Side-chain swaps in a minibinder against a glutamyl-tRNA reductase dimerisation domain protein

The starting design is a 67-residue minibinder with two helices, and the prediction cannot settle how it sits on its target. That target is a tetrapyrrole biosynthesis glutamyl-tRNA reductase dimerisation domain-containing protein from the Microgenomates group.

The target sequence, which may be one domain of the protein: MSKLFYDHLIILEEVEIELGKLELSREEKRELEELIEEILHHRVLGRVLSDLPEVHHEDFLQKFKNAPHDTFLIEYLNERIERSVEEHIKEEIEKLKKEILTDIRGTTRHKGQGKKKQDK

The starting binder: YRKERMKQAALRILARFIRWFEEQLRIGDEAGAFEGAPPRSPAYDMRQDALEIIRRARKLARAWRAS

The predicted pose of the binder on its target:
């Protein structure tokens, strides 16, 4: 059932709720959700490669191509990246989620300032 | 008019995705990461995936603007 070694880290419920508000046709919504998933996977891999020393990139990509669902990849990465790769992946997923929610809502960028006045 | 506001939100999402992938392609091309990559290599596959995602996002944006 799992397609990728990090699929268990993906939590996009808030995005799904907000996408439902966009009044898109069922097919349009499905296509957008599919694109979001594909972009998320590319963002995660980009972050992993950014964190992984370049000398390991070809080896990792070959292992990923051969067995993309294999959770051994997490152990492989954790041995070569200073911080837990799962934490790095979670950070990237949260960045993407916030970007999507900002695009949908328009004003969620600064949570510390996030008090909205009724008049504004 | 209400649908127009929702289309604008969806279009902002697609524009962000397209821009991100175009930047990744530009960076990779300038660094030579895709140069001479054979069709079965991970680098070639990544480039082709990005191009297809951009194509699909643009198709959706056109459909949404037309509706």
């Amino acid at each position: 059932m799992s397609k990728l070694f990090y699929d268990h880290l993906i939590i996009l419920e808030e995005v799904e709720i907000e996408l439902g508000k966009l009044e898109l046709s069922r097919e349009e919504k499905r296509e957008l959700e599919e694109l979001i998933e594909e972009i998320l996977h590319h963002r995660v891999l980009g972050r992993v490669l950014s964190d992984l020393p370049e000398v390991h990139h070809e080896d990792f990509l070959q292992k990923f191509k051969n067995a993309p669902h294999d959770t051994f990849l997490i152990e492989y990465l954790n041995e070569r990246i200073e911080r837990s790769v799962e934490e790095h992946i979670k950070e990237e997923i949260e960045k993407l989620k916030k970007e999507i929610l900002t695009d949908i809502r328009g004003t969620t960028r600064h949570k510390g300032q996030g008090k909205k006045k009724q008049d504004k | 008019y209400r649908k127009e506001r929702m289309k604008q939100a969806a279009l902002r999402i697609l524009a962000r995705f397209i821009r991100w992938f175009e930047e990744q392609l530009r960076i990779g091309d300038e660094a030579g990461a895709f140069e001479g990559a054979p069709p079965r290599s991970p680098a070639y596959d990544m480039r082709q995936d990005a191009l297809e995602i951009i194509r699909r996002a643009r198709k959706l944006a056109r459909a949404w603007r037309a509706s």

All structures and outcomes here are computed, with each design judged at its modelled interface, and none is measured. Each mutant makes a swap in the running best, which at first is the starting binder.

What does L14D do in the binder's first helix, where the leucine has no reliably placed partners? The mutant ranks lower and is set aside. Its pose is also uncertain, so contacts cannot explain the result, though aspartate is generally a poorer helix former than leucine.

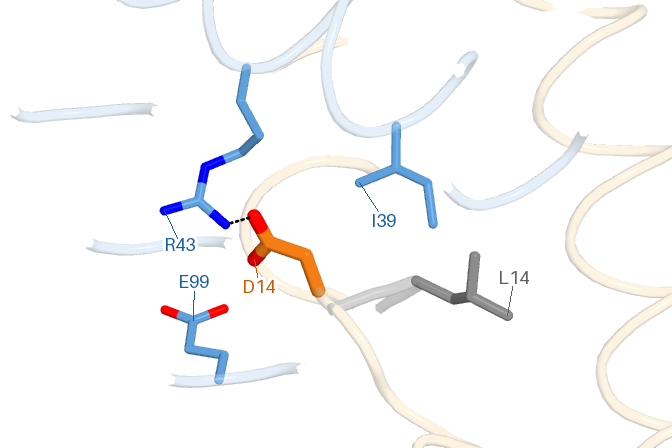
L14D near target I39, R43 and E99 (blue), with the old side chain gray, the new one orange and the old binder laid onto the new pose. Throughout, dashed lines are the polar contacts of just the one model drawn; the description keeps to bonds found in a majority of the models.

How does A57I fare in the second helix, where the alanine's contacts are likewise unknown? The ranking hardly moves, and alanine stays. The binder still has no dependable placement, and the extra nonpolar bulk brings no evident benefit.

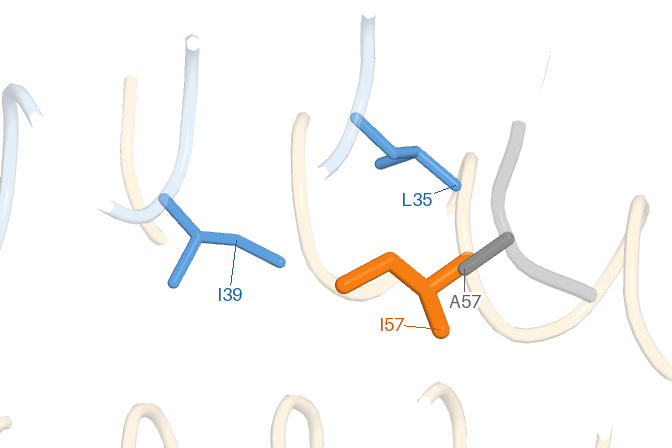
A57I with target L35 and I39.

What happens with I13H, which replaces a first-helix isoleucine whose partners are unresolved? Predicted affinity falls, so the swap is dropped. The pose remains in doubt, but a polar ring may be a poor substitute for a branched hydrocarbon here.

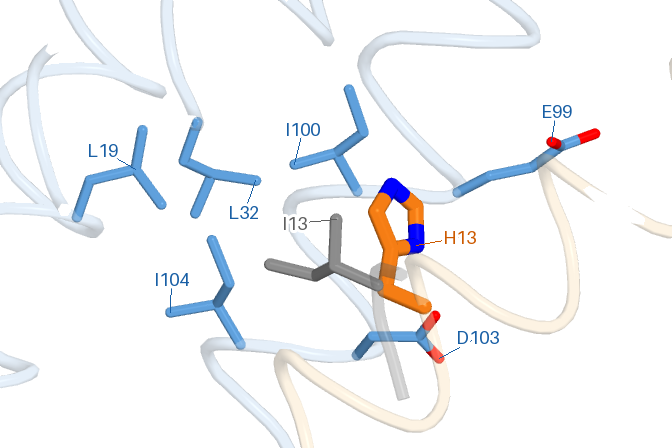
I13H among target L19, L32, I100, D103 and I104.

And if that isoleucine is shortened by one carbon, in I13V? This mutant comes out about level with the start, which remains the running best. No trustworthy pose emerges, although valine plausibly preserves the branched, nonpolar character of the position.

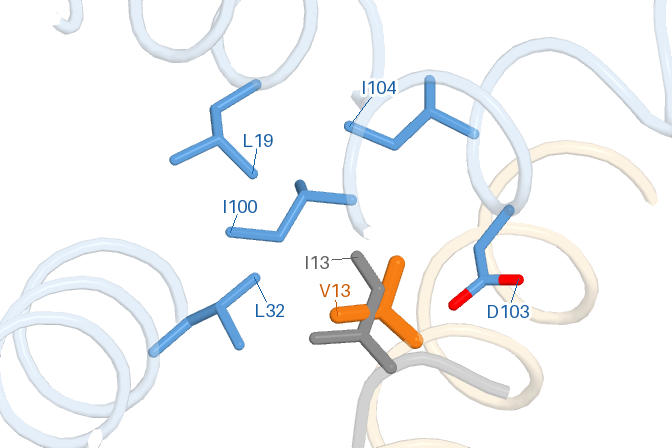
I13V with target L19, L32, I100, D103 and I104.

What about I13A, which cuts the same side chain back to a methyl group? It comes out behind in the prediction and is discarded. With placement still uncertain, the only clue is the series itself, which suggests that position 13 needs nonpolar bulk. Valine seems to supply enough, while alanine is too small and histidine too polar.

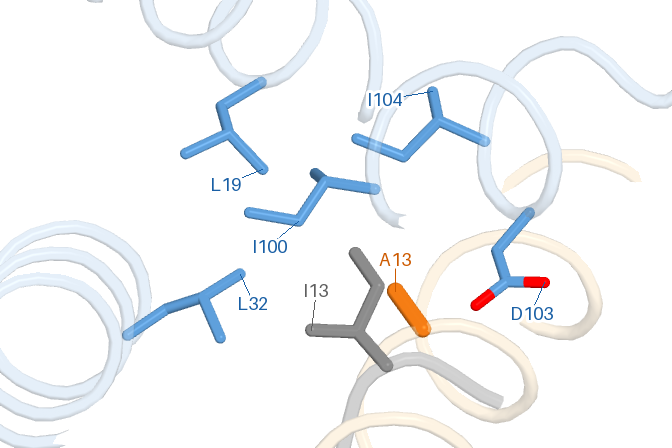
I13A beside target L19, L32, I100, D103 and I104.

How does the first helix respond to F21P, at a phenylalanine with no established contacts? The swap is predicted to destabilize the complex, and F21 stays. There is no reliable pose to inspect, but proline both removes the aromatic ring and lacks the backbone hydrogen that a helix uses for bonding. Either could account for the loss.

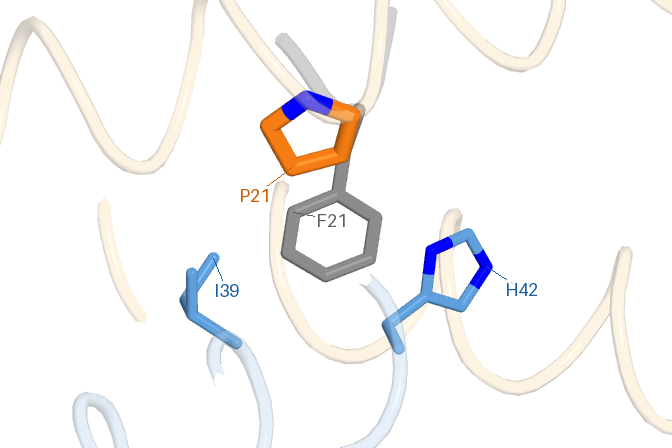
F21P with target I39 and H42.

What follows from M6H, early in the first helix, where the methionine's partners are undetermined? The mutant ranks higher and becomes the running best. The binder now takes a definite pose, with H6 resting against target L22 and E23 and hydrogen bonding to the backbone of E23. Histidine can donate a hydrogen bond from its side chain, as methionine cannot, which may help fix the helix against this target loop.

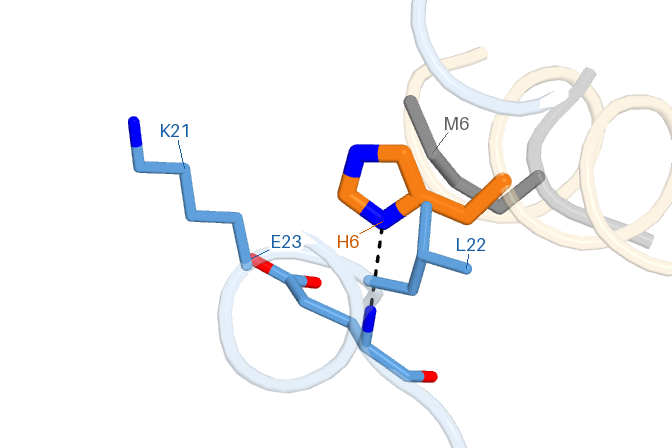
M6H beside target K21, L22 and E23.

With H6 in place, what does L14N do to a leucine that only grazes target L32 and L35? The mutant is predicted to bind more weakly and is not kept. Its pose becomes uncertain again. Both aspartate and asparagine lose ground here, suggesting that leucine's nonpolar surface or its preference for helices matters more than its light contacts imply.

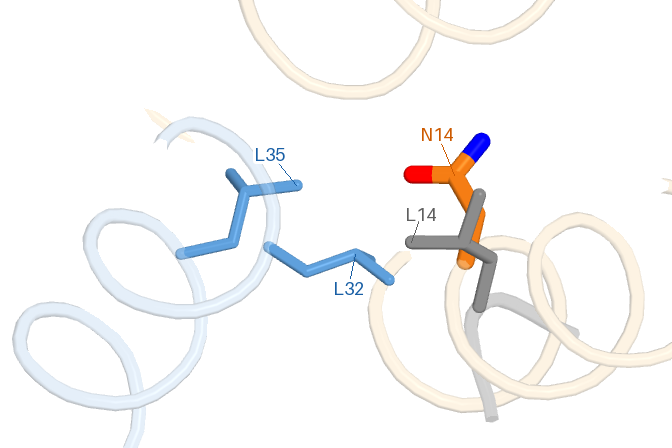
L14N with target L32 and L35.

What comes of F17I, given that the phenylalanine lies against target I36, I39, L96 and I100? Predicted affinity rises sharply, and the swap joins M6H in the running best. I17 contacts target L35, I36 and I39, while binder I13, L14 and W20 gain packing against target I36, L32 and I39, respectively. Binder M46 loses its contacts with target H42 and L45, including a backbone hydrogen bond to H42. The smaller side chain probably lets the first helix settle more closely along the nonpolar surface, outweighing those losses.

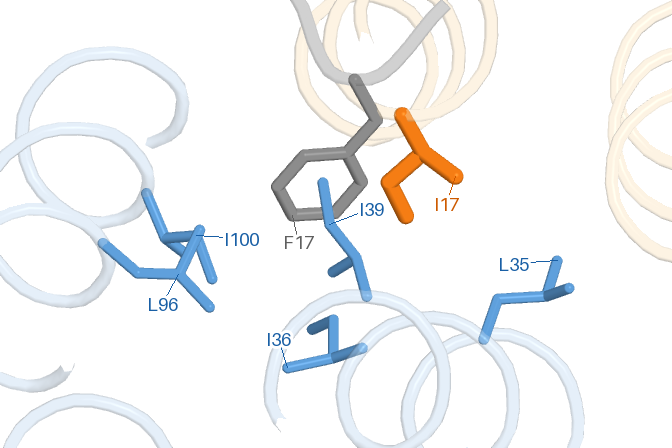
F17I among target L35, I36, I39, L96 and I100.

Does I53V matter, where the second-helix isoleucine leans on target E38? The prediction is essentially unchanged, so I53 remains. Valine still reaches E38, and binder R56 gains a salt bridge to target E31 without evident net benefit. The extra carbon of isoleucine appears dispensable.

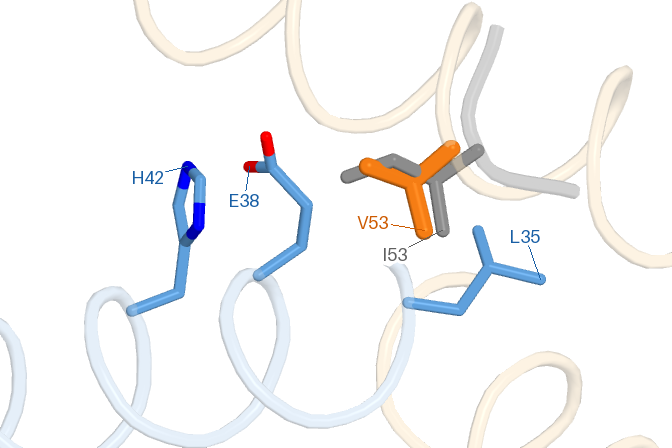
I53V with target L35, E38 and H42.

What is the effect of R56P, at an arginine that forms salt bridges with target E34 and E38 and touches target L35? The mutant ranks lower, and arginine is retained. Proline makes no lasting contact with the target. Losing the charge pairing with this acidic patch is a likely cause, and proline may also distort the second helix.

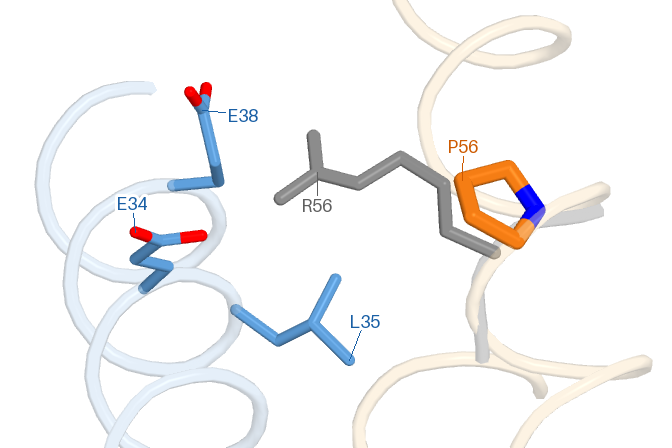
R56P with target E34, L35 and E38.

How does R2W fare, replacing an arginine that rests on target E23? Predicted affinity falls, leaving the running best as it is. Tryptophan finds no steady partner. Binder H6 shifts its hydrogen bond from the backbone of target E23 to that of L22, and binder W64 gains one to target E28. A flexible, positive side chain probably suits this acidic spot better than a bulky ring.

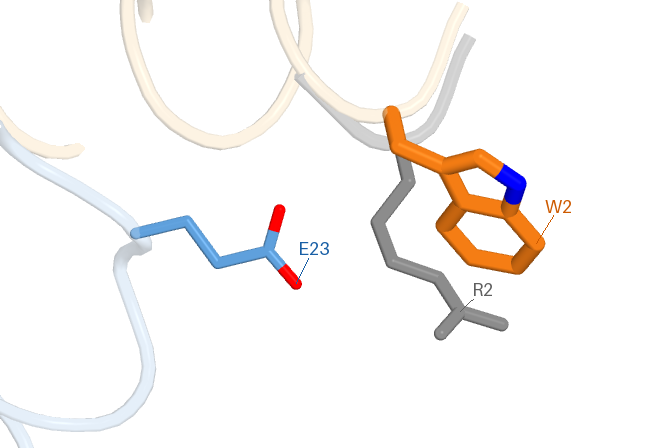
R2W beside target E23.

What does W20D do, where the tryptophan lies across target I39, H42 and R43? It comes out far behind in the prediction and is rejected. Aspartate still touches I39 and forms a salt bridge with R43, but it sits near the like charge of target E99. Elsewhere, binder Q24 gains a hydrogen bond to target H42, and binder M46 meets target L49. These additions apparently cannot offset the lost aromatic surface and the likely repulsion.

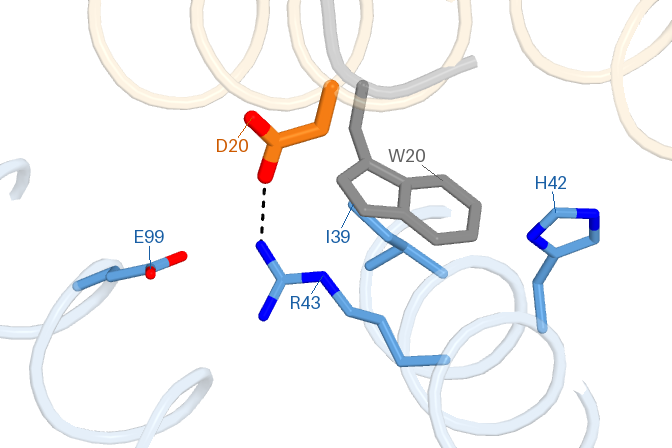
W20D among target I39, H42, R43 and E99.

And W64V, near the end of the second helix, where the tryptophan presses against target E28? This mutant is predicted to bind more tightly, and the swap is carried forward with M6H and F17I. V64 contacts target L24, binder L60 gains packing against target E28 and L32, and binder R56 adds a salt bridge to target E31. The compact valine seems to find a better-matched, nonpolar partner while letting its helix draw closer.

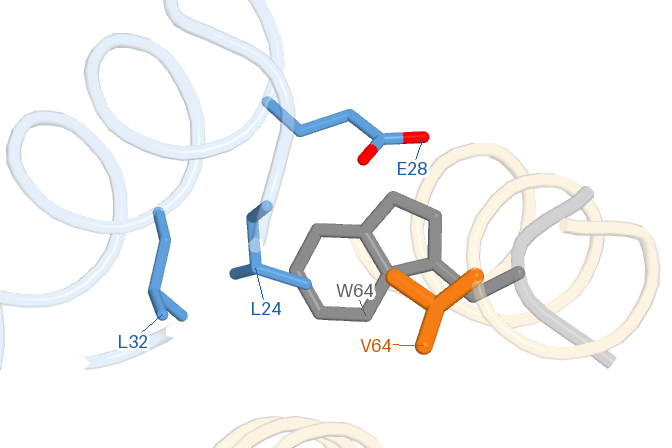
W64V with target L24, E28 and L32.

What happens with R2K, another swap of the arginine that touches target E23? Predicted affinity holds about steady, and R2 stays. Lysine only brushes E23. Set beside the tryptophan result, this suggests that keeping a flexible, positive side chain counts for more than close packing here.

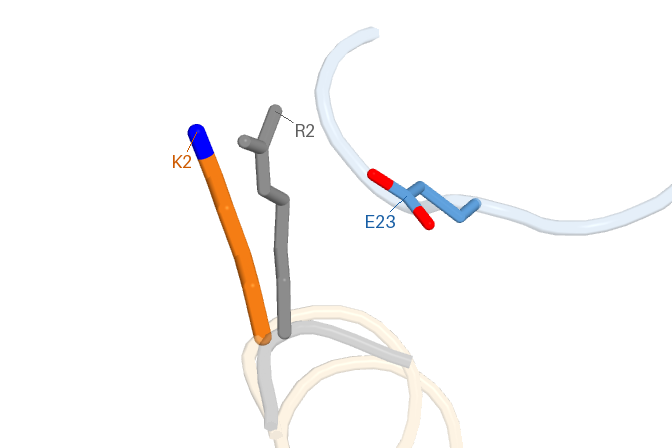
R2K beside target E23.

How does A10T affect a position where alanine sits against target L24? The mutant ranks about the same and is not adopted. Threonine keeps that contact, and binder D49 picks up one with target H42. There appears to be room for a slightly larger residue, but no reward for it.

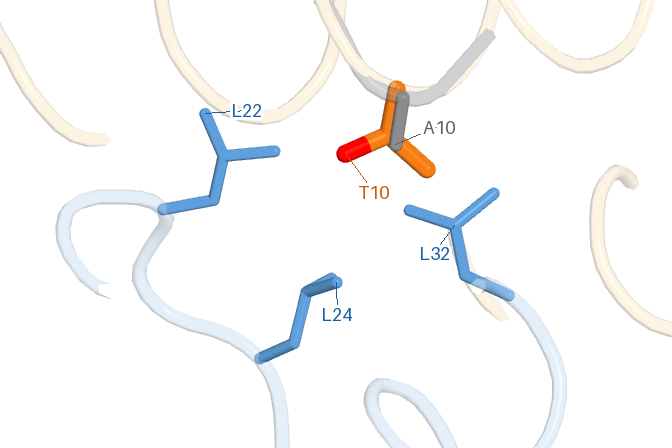
A10T with target L22, L24 and L32.

What about R12Y, at an arginine that touches target D103, hydrogen bonds to its backbone and lies near the like charge of target K111? Neither design comes out clearly ahead in the prediction, so arginine remains. Tyrosine lies against target D103 and T107 without the hydrogen bond, and binder A9 loses contact with target I104. New packing and relief from repulsion may roughly cancel those losses.

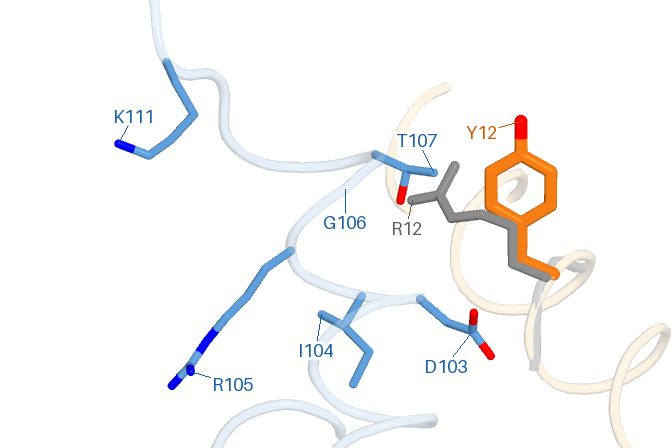
R12Y with target D103, I104, T107 and K111.

What does L60R change, given that the leucine contacts target E28, E31 and L32? The ranking stays much as it was, and leucine is kept. Arginine holds on to E28 and forms a salt bridge with E31 but gives up L32, while binder A9 gains contact with target L22. This looks like an even trade of nonpolar packing for charge pairing.

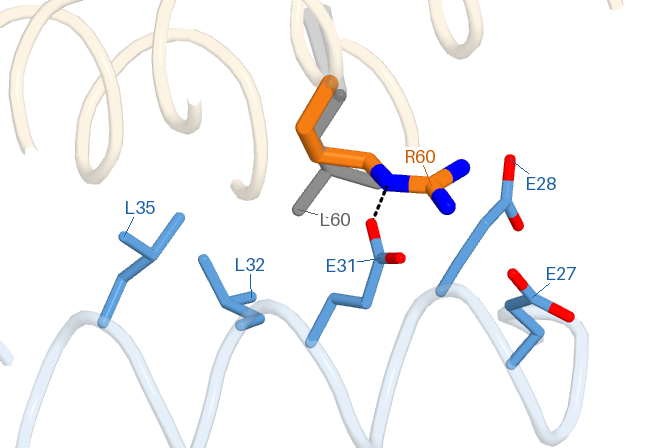
L60R among target E28, E31 and L32.

How does Y1S fare at the binder's N-terminus, where tyrosine has no persistent contact with the target? The swap is predicted to stabilize the complex and enters the running best. Serine has no persistent partner either, so the contacts do not explain the gain.

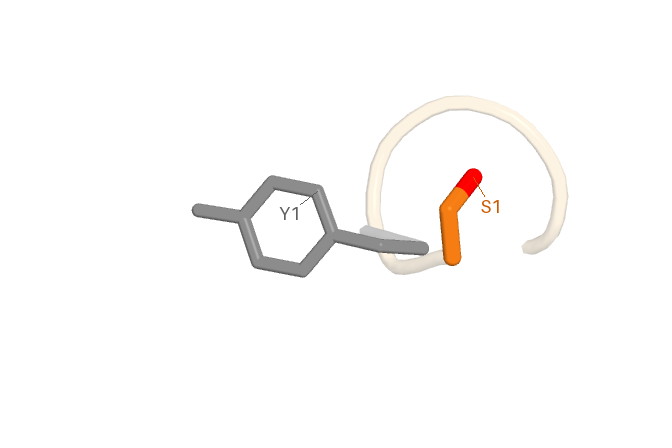
Y1S, with no target residue close enough to be drawn.

The best design overall is Y1S+M6H+F17I+W64V, which ranks far higher than the start and has a confidently predicted interface.

Its sequence: SRKERHKQAALRILARIIRWFEEQLRIGDEAGAFEGAPPRSPAYDMRQDALEIIRRARKLARAVRAS

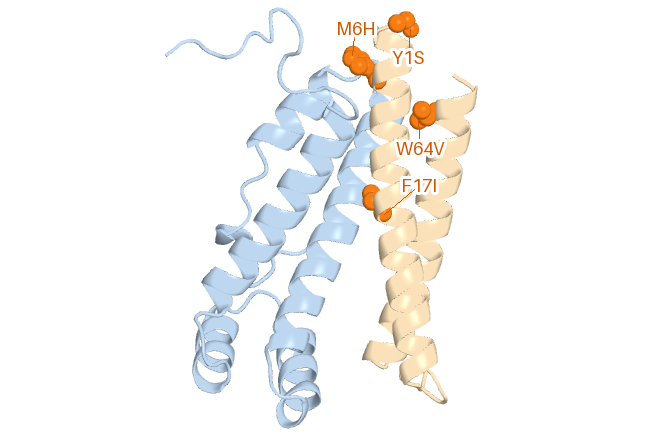
The whole final complex, with the target pale blue, the binder pale orange and the side chains of Y1S+M6H+F17I+W64V as orange spheres.

The predictions favor a binder whose first helix lays nonpolar side chains along target L32, L35, I36, I39, I100 and I104. That means isoleucine or valine at binder position 13, leucine at 14 and isoleucine in preference to phenylalanine at 17. Binder W20 and F21 extend this face with aromatic rings over target I39 and H42.

Around that core, the favored design matches the target's polar groups. Binder H6 hydrogen bonds to the backbone of target E23, with arginine or lysine nearby at binder position 2. Binder R56 pairs with target E31, E34 and E38, and binder R16 with target E99 and D103, though no mutant tests R16. A compact valine at binder position 64 suits target L24, and serine is preferred to tyrosine at position 1 for no visible reason. Binder positions 10, 12, 53, 57 and 60 tolerate the swaps tried.

The predictions disfavor proline at the binder's helical positions 21 and 56, polar or acidic replacements at 13, 14 and especially 20, alanine at 13, and tryptophan at 2 or 64. On this target, the favored side chain is often one that lets its neighbours pack too, and an added salt bridge alone is no assurance of tighter predicted binding.